How does a small protein hold on to a surface where greasy side chains, charges and exposed backbone lie side by side? The first need cover from water, while the others need partners to replace the water they lose. That is the problem posed by this site on bacterial 2-amino-4-hydroxy-6-hydroxymethyldihydropteridine pyrophosphokinase, an enzyme of folate synthesis. Every structure and outcome here comes from prediction, and no binding has been measured.

The target: MQGETKVVNSRFCDVVIALGSNQGDRRAHLAYAISALESLFTEVRASPFVETVPEGVGGQPEFLNGVVVGLTALLPQDVMKALLEIEKERGRLRPYPGAPRTLDLDLILLGSCMFENKQVQVPHPRFRQRRFVLEPLVGIAPELVDPVTGSTMSELLSCLNRPLR

The starting minibinder, 64 residues long: MSLDERFIKKLLNVPKSIRKSGLEHFVEQDGDLSPKQKKLIKEFLEKGKDEKDFEDFVKAFEKA

Here is the predicted structure of the unmutated complex.
């Protein structure tokens, strides 16, 4: 008789980070970010990168996007602080709103946490409408559940793909 | 190495400003921490001042 699957420790949650870059050597920026996230989280898995057209028409370069899933016991505000430090180390400057970014890191999910303050909102308020988040995420963690809707990542992507009449 | 030990080791790589809140949250959650591990965390939170103290804490925690 085989034993039970190991019970996941209640302190640890799946963390989902979306990554994007639309300036310079985009692959190098995303590789840097994945390496930093591997030092920050455990059991990190990264999606392949995909190329996307930026939101809004403004002549900006195409984004290279991906997602990371890992495990952490950090609070959402501490995750956000760590992400900002990684961005700062790679980008250094934000001269104006909407400027091209060497690296964007977004906190998408943190287990079943629903949290909002002035600095952070998790789940991310707009990820459900973003194919460049949902497609790569379904590729590596289709079973993760959005605590706001109760839907899996697969179900959210299916909803996004459904044509309106 | 256990998930607890891996997390504690990863705290070497987080910004210094968030290590305390990470450890405080970690102790507050239900989990597999031994009494010795809880004591080590509490002692570091009370007495730890510099990077060497944190490194010594991480080593002691992994051995407990």
């Amino acid at each position: 008789m085989q034993g039970e699957t190991k019970v996941v420790n209640s302190r640890f949650c799946d963390v989902v980070i979306a990554l994007g870059s639309n300036q310079g050597d985009r692959r190098a920026h995303l590789a840097y970010a994945i390496s930093a996230l591997e030092s920050l989280f455990t059991e990190v898995r990264a999606s392949p990168f995909v190329e996307t057209v930026p939101e809004g028409v403004g002549g900006q370069p195409e984004f290279l996007n991906g997602v990371v899933v890992g495990l952490t016991a950090l609070l959402p505000q501490d995750v956000m602080k760590a992400l900002l430090e990684i961005e700062k180390e790679r980008g250094r400057l934000r001269p104006y709103p909407g400027a091209p970014r060497t690296l964007d890191l977004d906190l998408i999910l943190l287990g079943s946490c629903m949290f909002e303050n002035k600095q952070v909102q998790v789940p991310h308020p707009r990820f459900r409408q973003r194919r460049f988040v949902l497609e790569p995420l379904v590729g590596i963690a289709p079973e993760l559940v959005d605590p706001v809707t109760g839907s899996t990542m697969s179900e959210l992507l299916s909803c996004l793909n459904r044509p309106l009449r | 190495m256990s998930l607890d030990e891996r997390f504690i080791k990863k705290l070497l790589n987080v910004p210094k400003s968030i290590r305390k809140s990470g450890l405080e949250h970690f102790v507050e959650q239900d989990g597999d921490l031994s009494p010795k591990q809880k004591k080590l965390i509490k002692e570091f939170l009370e007495k730890g001042k510099d990077e060497k103290d944190f490194e010594d804490f991480v080593k002691a925690f992994e051995k407990a």

Each candidate carries mutations in the binder and is compared with the template, the best design so far.

## Candidate 1: helix 1 and a loop

Do Leu3Ala, Asp4Ala and Asp30Asn reduce affinity for the target? Yes, predicted affinity falls. Ala3 still reaches the target's Phe12 but no longer its Leu71. Ala4 gives up a hydrogen bond to target Asn9 and a salt bridge to Arg11, while Asn30 loses a backbone hydrogen bond to Ser10. Any of these losses could contribute.

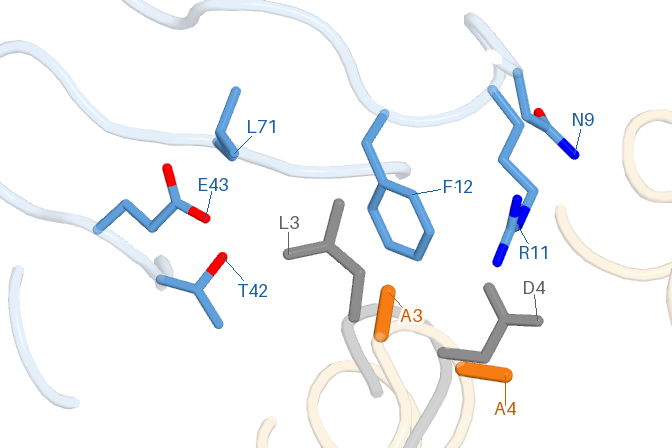
Leu3Ala and Asp4Ala near target Asn9, Arg11, Phe12 and Leu71, with old side chains gray, new ones orange and target residues blue. Here and below, any dashes link polar atoms that lie close in one sampled model; the text counts only contacts that most of the models share.

## Candidate 2: positions 4 and 25

With Asp4Phe and His25Leu, is binding tighter or looser than the template's? Far looser, the prediction says, and the binder cannot be placed reliably. Phenylalanine cannot pair with target Arg11 as aspartate does, and helix 2 loses the ring that rests on target Leu75. We cannot separate the two effects.

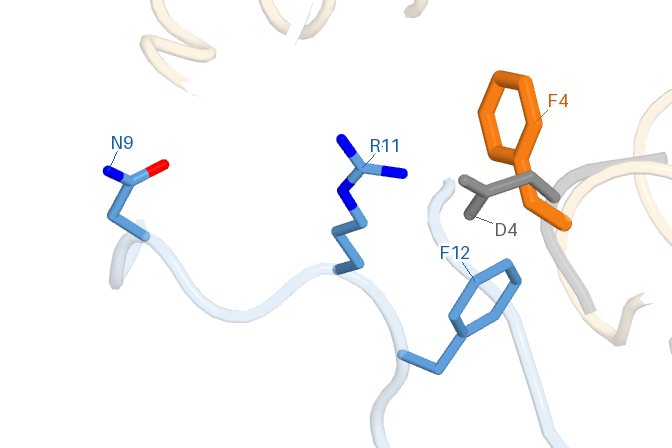
Asp4Phe beside target Asn9, Arg11 and Phe12.

## Candidate 3: the ring in helix 1

Does the Phe7Met variant bind less well than the template? Yes, it is predicted to bind much less well, with no dependable docking position. Phe7 nestles against the target's Phe12, Ala73 and Leu74. Methionine is also hydrophobic, so this lone mutation suggests that the patch needs the breadth and rigidity of a ring.

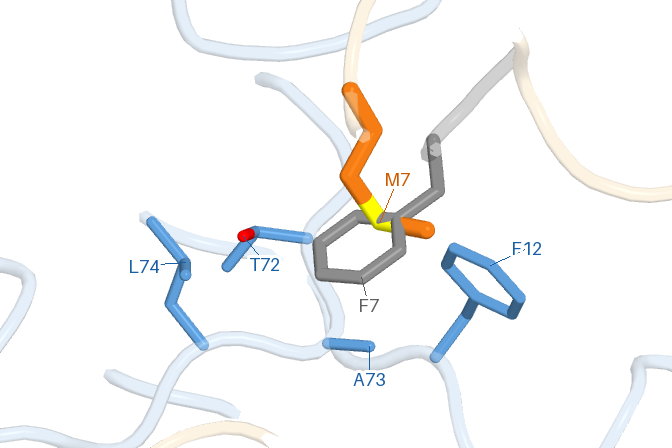
Phe7Met, laid onto the template's pose, with target Phe12, Ala73 and Leu74.

## Candidate 4: positions 4 and 15

Do Asp4Glu and Pro15Ser compromise recognition of the target? No, computed recognition improves. The longer Glu4 drops the hydrogen bond to target Asn9, but keeps the Arg11 salt bridge and leans on Phe12. In the loop after helix 1, Ser15 trades proline's packing against target Ala82 and Glu85 for a hydrogen bond to Glu85, and the binder's Ile18 now reaches Ala82. Either mutation may be responsible, and both enter the template.

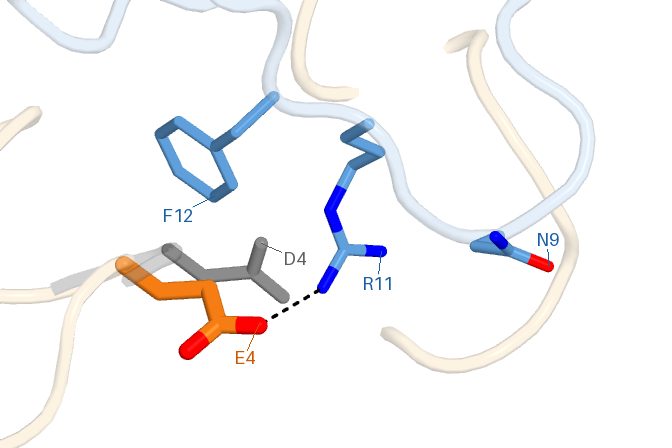
Asp4Glu beside target Asn9, Arg11 and Phe12.

## Candidate 5: along helix 2

Do His25Val and Gln29Ala lower affinity? Yes, predicted affinity drops sharply, and the arrangement of the complex becomes uncertain. In the template, His25 lies against target Leu75 and Gln29 against Arg11. The shorter replacements may fail to span those gaps, and valine is also a poor helix former.

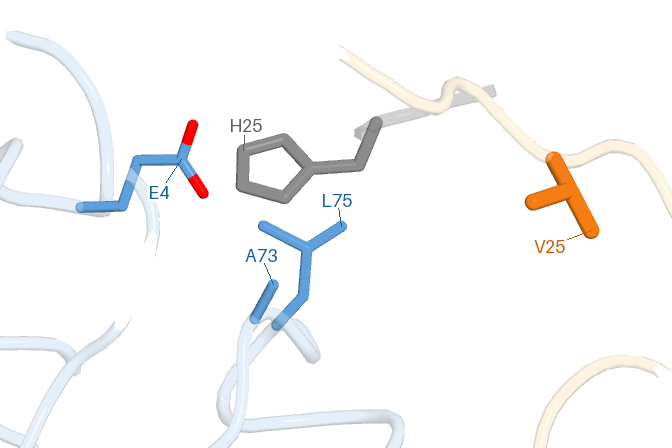
His25Val, superimposed on the template's pose, near target Ala73 and Leu75.

## Candidate 6: positions 3 and 14

Would Leu3Ala with Val14Phe tighten or loosen the template's hold? It is expected to loosen greatly, with no trustworthy model of the complex. Alanine trims a side chain that covers target Phe12 and Leu71, while phenylalanine adds bulk where the loop's Val14 only grazes target Leu40. Lost packing and crowding are both plausible.

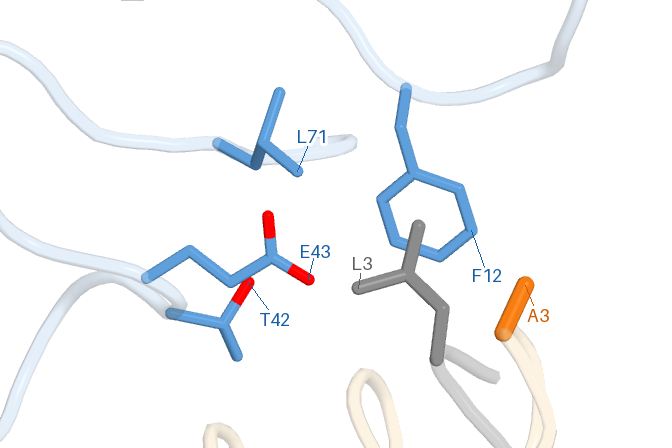
Leu3Ala, laid onto the template's pose, near target Phe12 and Leu71.

## Candidate 7: three charged positions

Does a variant with Glu4Leu, Lys10Phe and Asp30Glu bind less well? Yes, far less well by prediction, and its position is unresolved. Lys10, in helix 1, lies along the target's Ser39, Leu40 and Thr42 and donates a hydrogen bond to the Glu38 backbone. Phenylalanine cannot make that bond, nor can Leu4 bridge to target Arg11. Asp30 has little contact to lose, though its mutation cannot be cleared.

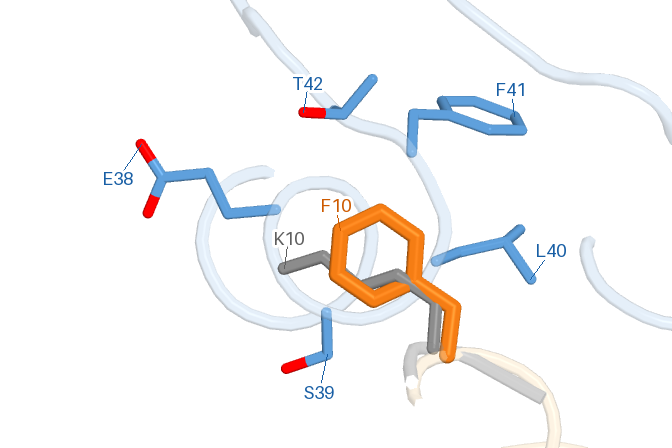
Lys10Phe beside the target stretch from Glu38 to Thr42.

## Candidate 8: the ring in helix 2

Does Phe26Leu compromise recognition? No, modelled recognition improves. Leucine stays on target Phe12 but lets go of Arg11. Elsewhere the binder's Ile18 gains target Leu74, while its Leu3 leaves Leu71 and its Ser15 loses the bond to Glu85. Perhaps the smaller side chain lets helix 2 settle more comfortably. Leu26 joins the template.

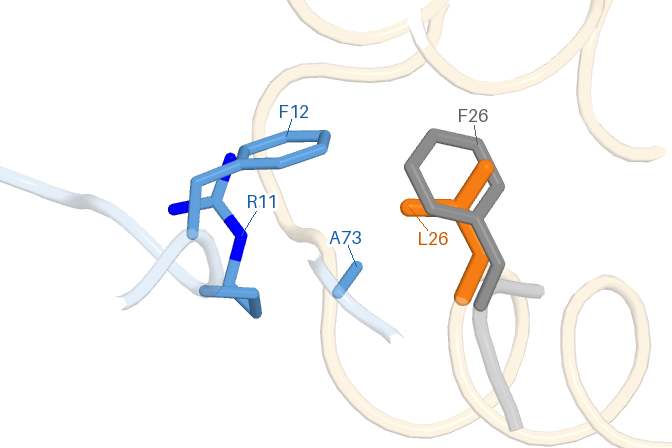
Phe26Leu with target Arg11, Phe12 and Ala73.

## Candidate 9: positions 10, 21 and 25

Do Lys10Val, Ser21Ala and His25Ala reduce affinity? Yes, computed affinity falls steeply. Val10 still touches target Leu40 and Thr42 but cannot bond to the Glu38 backbone. In helix 2, Ala21 loses the hydrogen bond to target Asp78, and Ala25 falls short of Leu75. The binder's Asn13 also loses its bond to the target's Ser39 backbone. New bonds from binder Ser15 and Ser17 to target Glu85 and Lys81 apparently do not compensate.

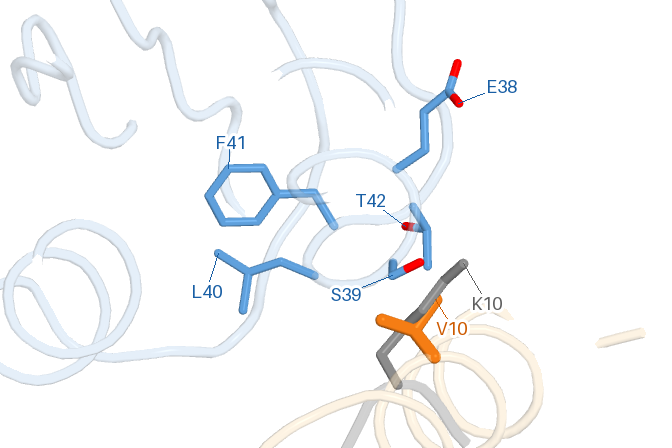
Lys10Val beside the target stretch from Glu38 to Thr42.

## Candidate 10: helices 1 and 3

Do Glu4Asp and Gln37Lys make binding tighter or looser? Much looser, according to the prediction. Asp4 keeps the salt bridge to target Arg11 but slips off Phe12, and position 37, in helix 3, has no lasting target contact as either residue. So modest a change in contacts does not explain so large a fall.

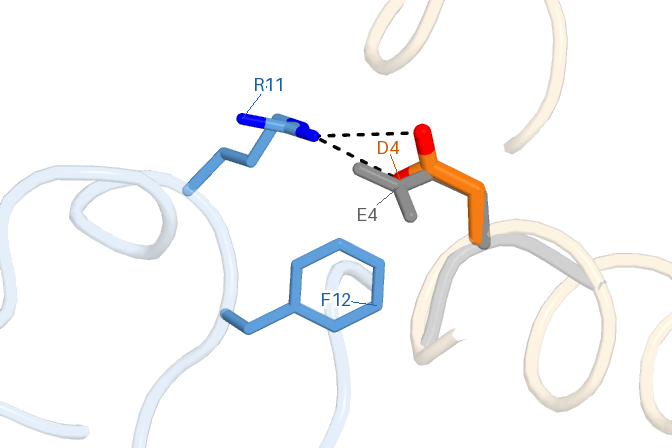
Glu4Asp beside target Arg11 and Phe12.

## Candidate 11: two hydrophobic positions

Does the variant with Leu3Phe and Ile18Met bind less well than the template? Yes, predicted binding is far weaker, and no convincing complex emerges. Ile18, in helix 2, sits among the target's Leu74, Asp78, Lys81 and Ala82, where flexible methionine may fit less snugly. A ring at position 3 could equally crowd target Phe12.

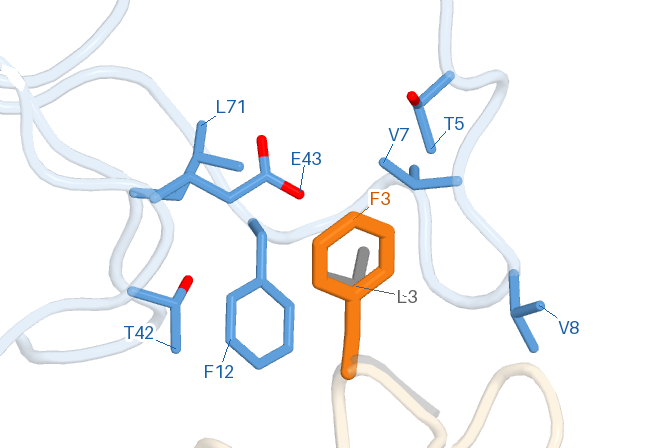
Leu3Phe near target Phe12, Thr42, Glu43 and Leu71.

## Candidate 12: positions 4, 30 and 37

Do Glu4Asp, Asp30Gly and Gln37Lys compromise recognition? No, predicted recognition improves. Asp4 both bridges to target Arg11 and touches Phe12, and Lys37 remains without a steady partner. Gly30 surrenders aspartate's salt bridge to Arg11, but the backbone of binder Gln29 gains a hydrogen bond to that arginine.

Only Asp30Gly separates this from candidate 10, so glycine makes the difference in this setting, possibly by letting the loop bend more freely around Arg11. All three mutations pass into the template.

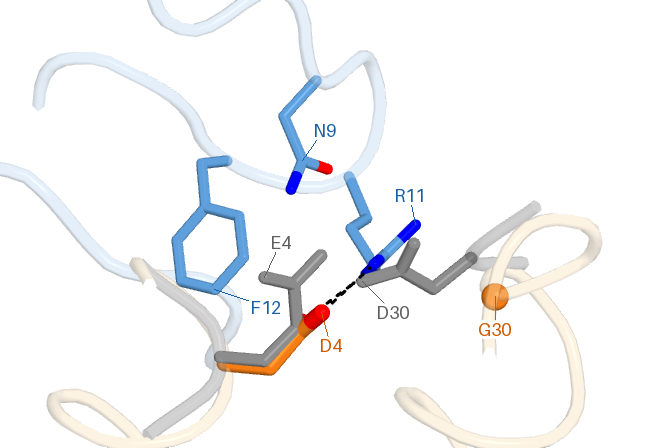
Glu4Asp and Asp30Gly around target Asn9, Arg11 and Phe12.

## Candidate 13: the start of helix 1

Does Leu3Lys reduce affinity? No, computed affinity holds about steady. Lysine lies against target Phe12 and Leu71 just as leucine does, presumably using its hydrocarbon stem while its charge stays in water. With nothing gained, the template keeps Leu3.

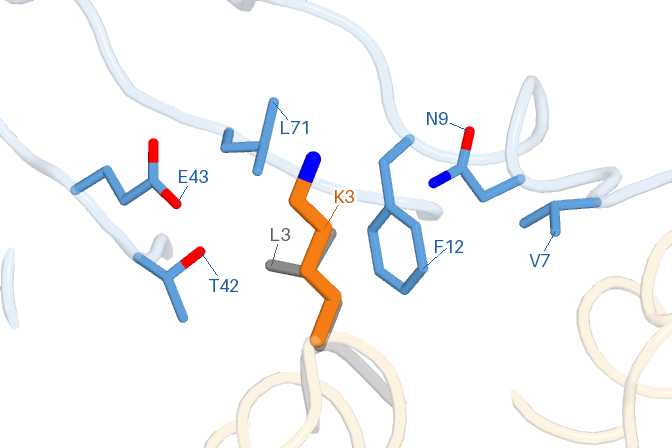
Leu3Lys near target Phe12 and Leu71.

## Candidate 14: keeping the charges

Is binding tighter or looser with Lys10Arg and Asp32Glu? Looser, as modelled. Arg10 keeps lysine's contacts and adds a hydrogen bond to the target's Phe41 backbone. In the loop, Glu32 keeps aspartate's salt bridge to target Arg11 and adds a bond to Asn9. However, binder Gln29 loses its backbone bond to Arg11. Extra contacts may be a poor bargain when longer side chains disturb the existing fit.

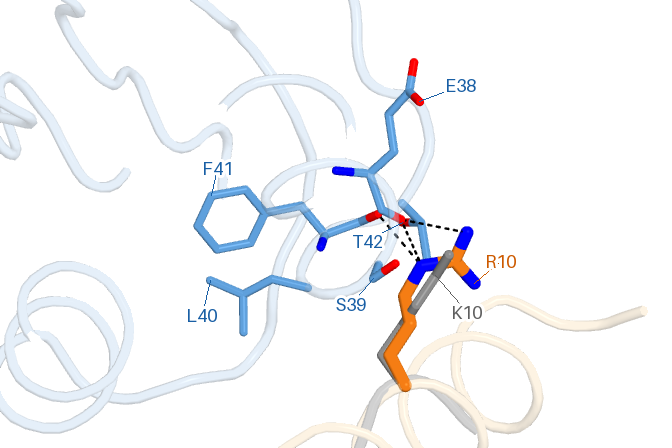
Lys10Arg beside the target stretch from Glu38 to Thr42.

## Candidate 15: positions 10 and 21

Does a variant with Lys10Tyr and Ser21Leu bind less well? Yes, it is expected to bind far less well, and its placement is doubtful. Tyrosine puts a rigid ring where lysine reaches for the target's Glu38 backbone, and leucine offers target Asp78 a hydrocarbon in place of a hydroxyl. Either could leave a target oxygen without a partner.

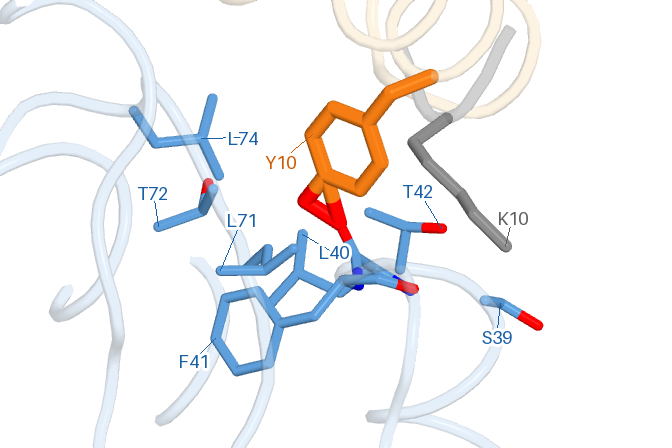
Lys10Tyr near target Ser39, Leu40, Phe41 and Thr42.

## Candidate 16: position 26

Does Leu26Asp compromise recognition? Yes, severely in the prediction, which finds no reliable binding position. Leu26 now only brushes target Arg11 and Phe12, so lost contacts explain little. An acid near arginine sounds attractive, but this position has worked with phenylalanine and leucine, and a charge may be costly to bury or may unsettle helix 2.

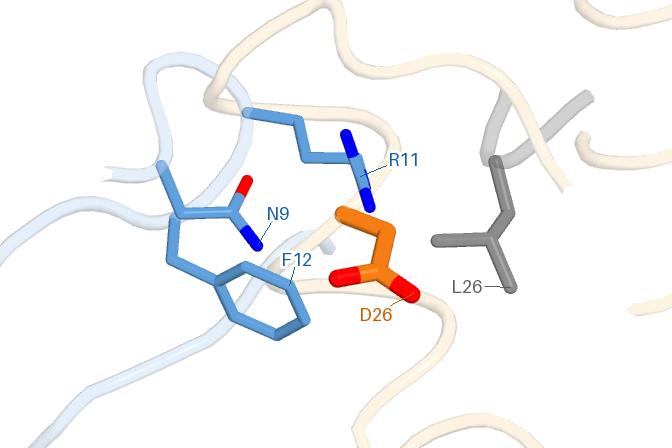
Leu26Asp, overlaid on the template's pose, near target Asn9, Arg11 and Phe12.

## Candidate 17: two aromatic mutations

Do His25Phe and Gly30Trp lower affinity? Yes, predicted affinity falls a long way, and the binder's location is unclear. Phenylalanine keeps a ring for target Leu75 but lacks histidine's polar nitrogens. Tryptophan removes glycine's flexibility and adds great bulk beside target Arg11. We cannot tell which matters more.

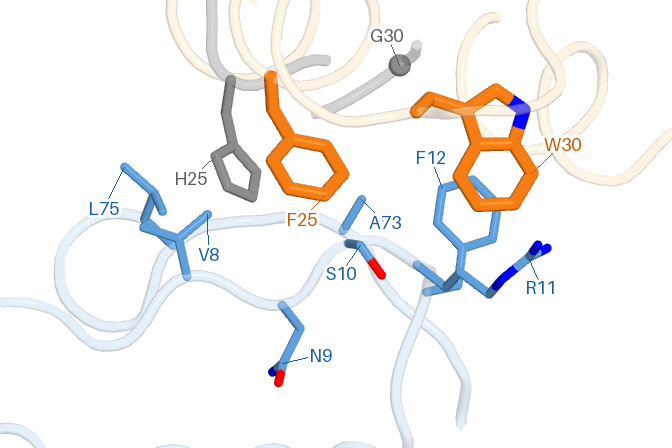
His25Phe and Gly30Trp with target Arg11, Phe12, Ala73 and Leu75.

## Candidate 18: position 33

Does Leu33Gln leave the binder holding more tightly or more loosely? More loosely, the calculation suggests. Both side chains only skim target Arg11, yet binder Gln29 loses its backbone hydrogen bond to that residue. Leucine may act indirectly, bracing the loop that meets the arginine.

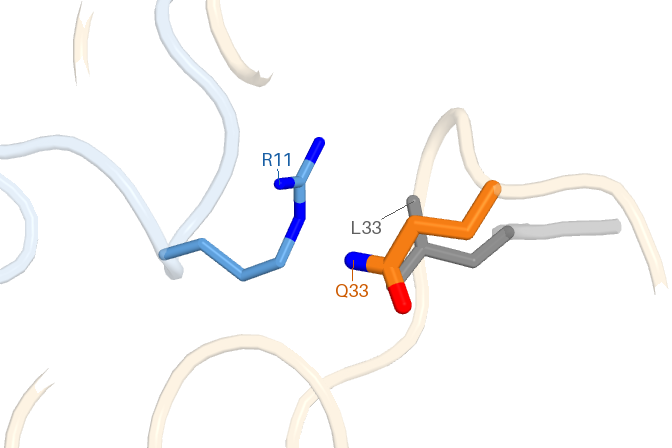
Leu33Gln beside target Arg11.

## Candidate 19: along helix 1

Does the variant with Asp4Asn, Lys10Met and Leu11Phe bind less well than the template? Yes, predicted binding is much weaker. Asn4 reduces the salt bridge with target Arg11 to a hydrogen bond. Met10 touches target Leu40 and Leu74 but cannot bond to the Glu38 backbone, while Phe11 presses on Leu74 more than leucine does. The binder's Asn13 and Gln29 also lose their hydrogen bonds. Added hydrophobic contact seems not to repay these polar losses.

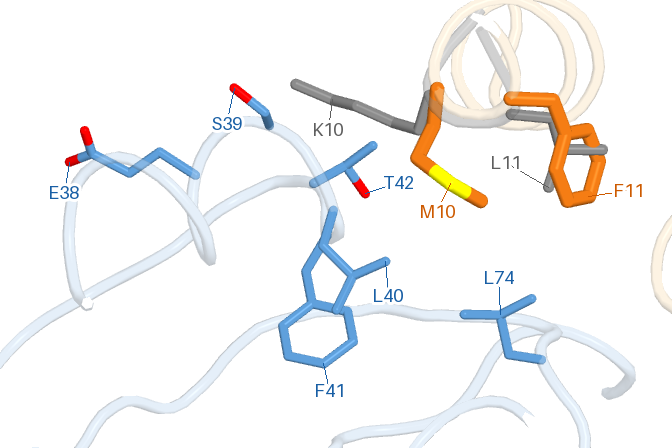
Lys10Met and Leu11Phe near target Glu38, Leu40, Thr42 and Leu74.

## What the target asks of a binder

The best design is candidate 12, predicted to bind far better than the start, with a confidently modelled interface. It carries Pro15Ser, Phe26Leu, Asp30Gly and Gln37Lys, with position 4 back at aspartate.

Its sequence: MSLDERFIKKLLNVSKSIRKSGLEHLVEQGGDLSPKKKKLIKEFLEKGKDEKDFEDFVKAFEKA

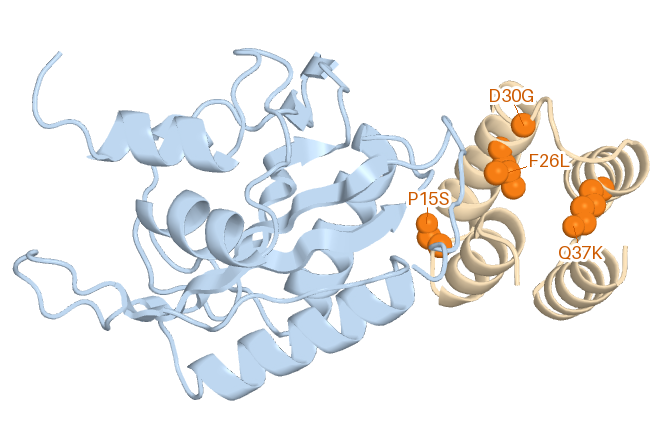
The whole final complex, with the target pale blue, the binder pale orange and side chains that differ from the start as orange spheres.

The predictions favor a hydrophobic center, with the binder's Phe7 ring on target Phe12, Ala73 and Leu74. Beside it, binder position 3 accepts leucine or lysine, while position 26 does best with leucine among the residues tried. Along helix 2, Ile18 fits against target Asp78, Lys81 and Ala82, and His25 against Leu75.

Around that center they favor polar partners. Binder Lys10 and Asn13 bond to the backbone of target Glu38 and Ser39, Arg6 pairs with target Glu43, and Ser21 with Asp78. Target Arg11 is met by acids at binder positions 4 and 32 and by the Gln29 backbone, apparently helped by Gly30 and Leu33. The case for Lys10, Ile18, Ser21 and His25 rests on combined mutations, and Arg6 and Asn13 are never varied.

The predictions argue most directly against methionine at position 7, aspartate at 26 and glutamine at 33. More tentatively, they discourage trading the binder's polar contacts for hydrophobic bulk, or lengthening side chains just to collect more contacts.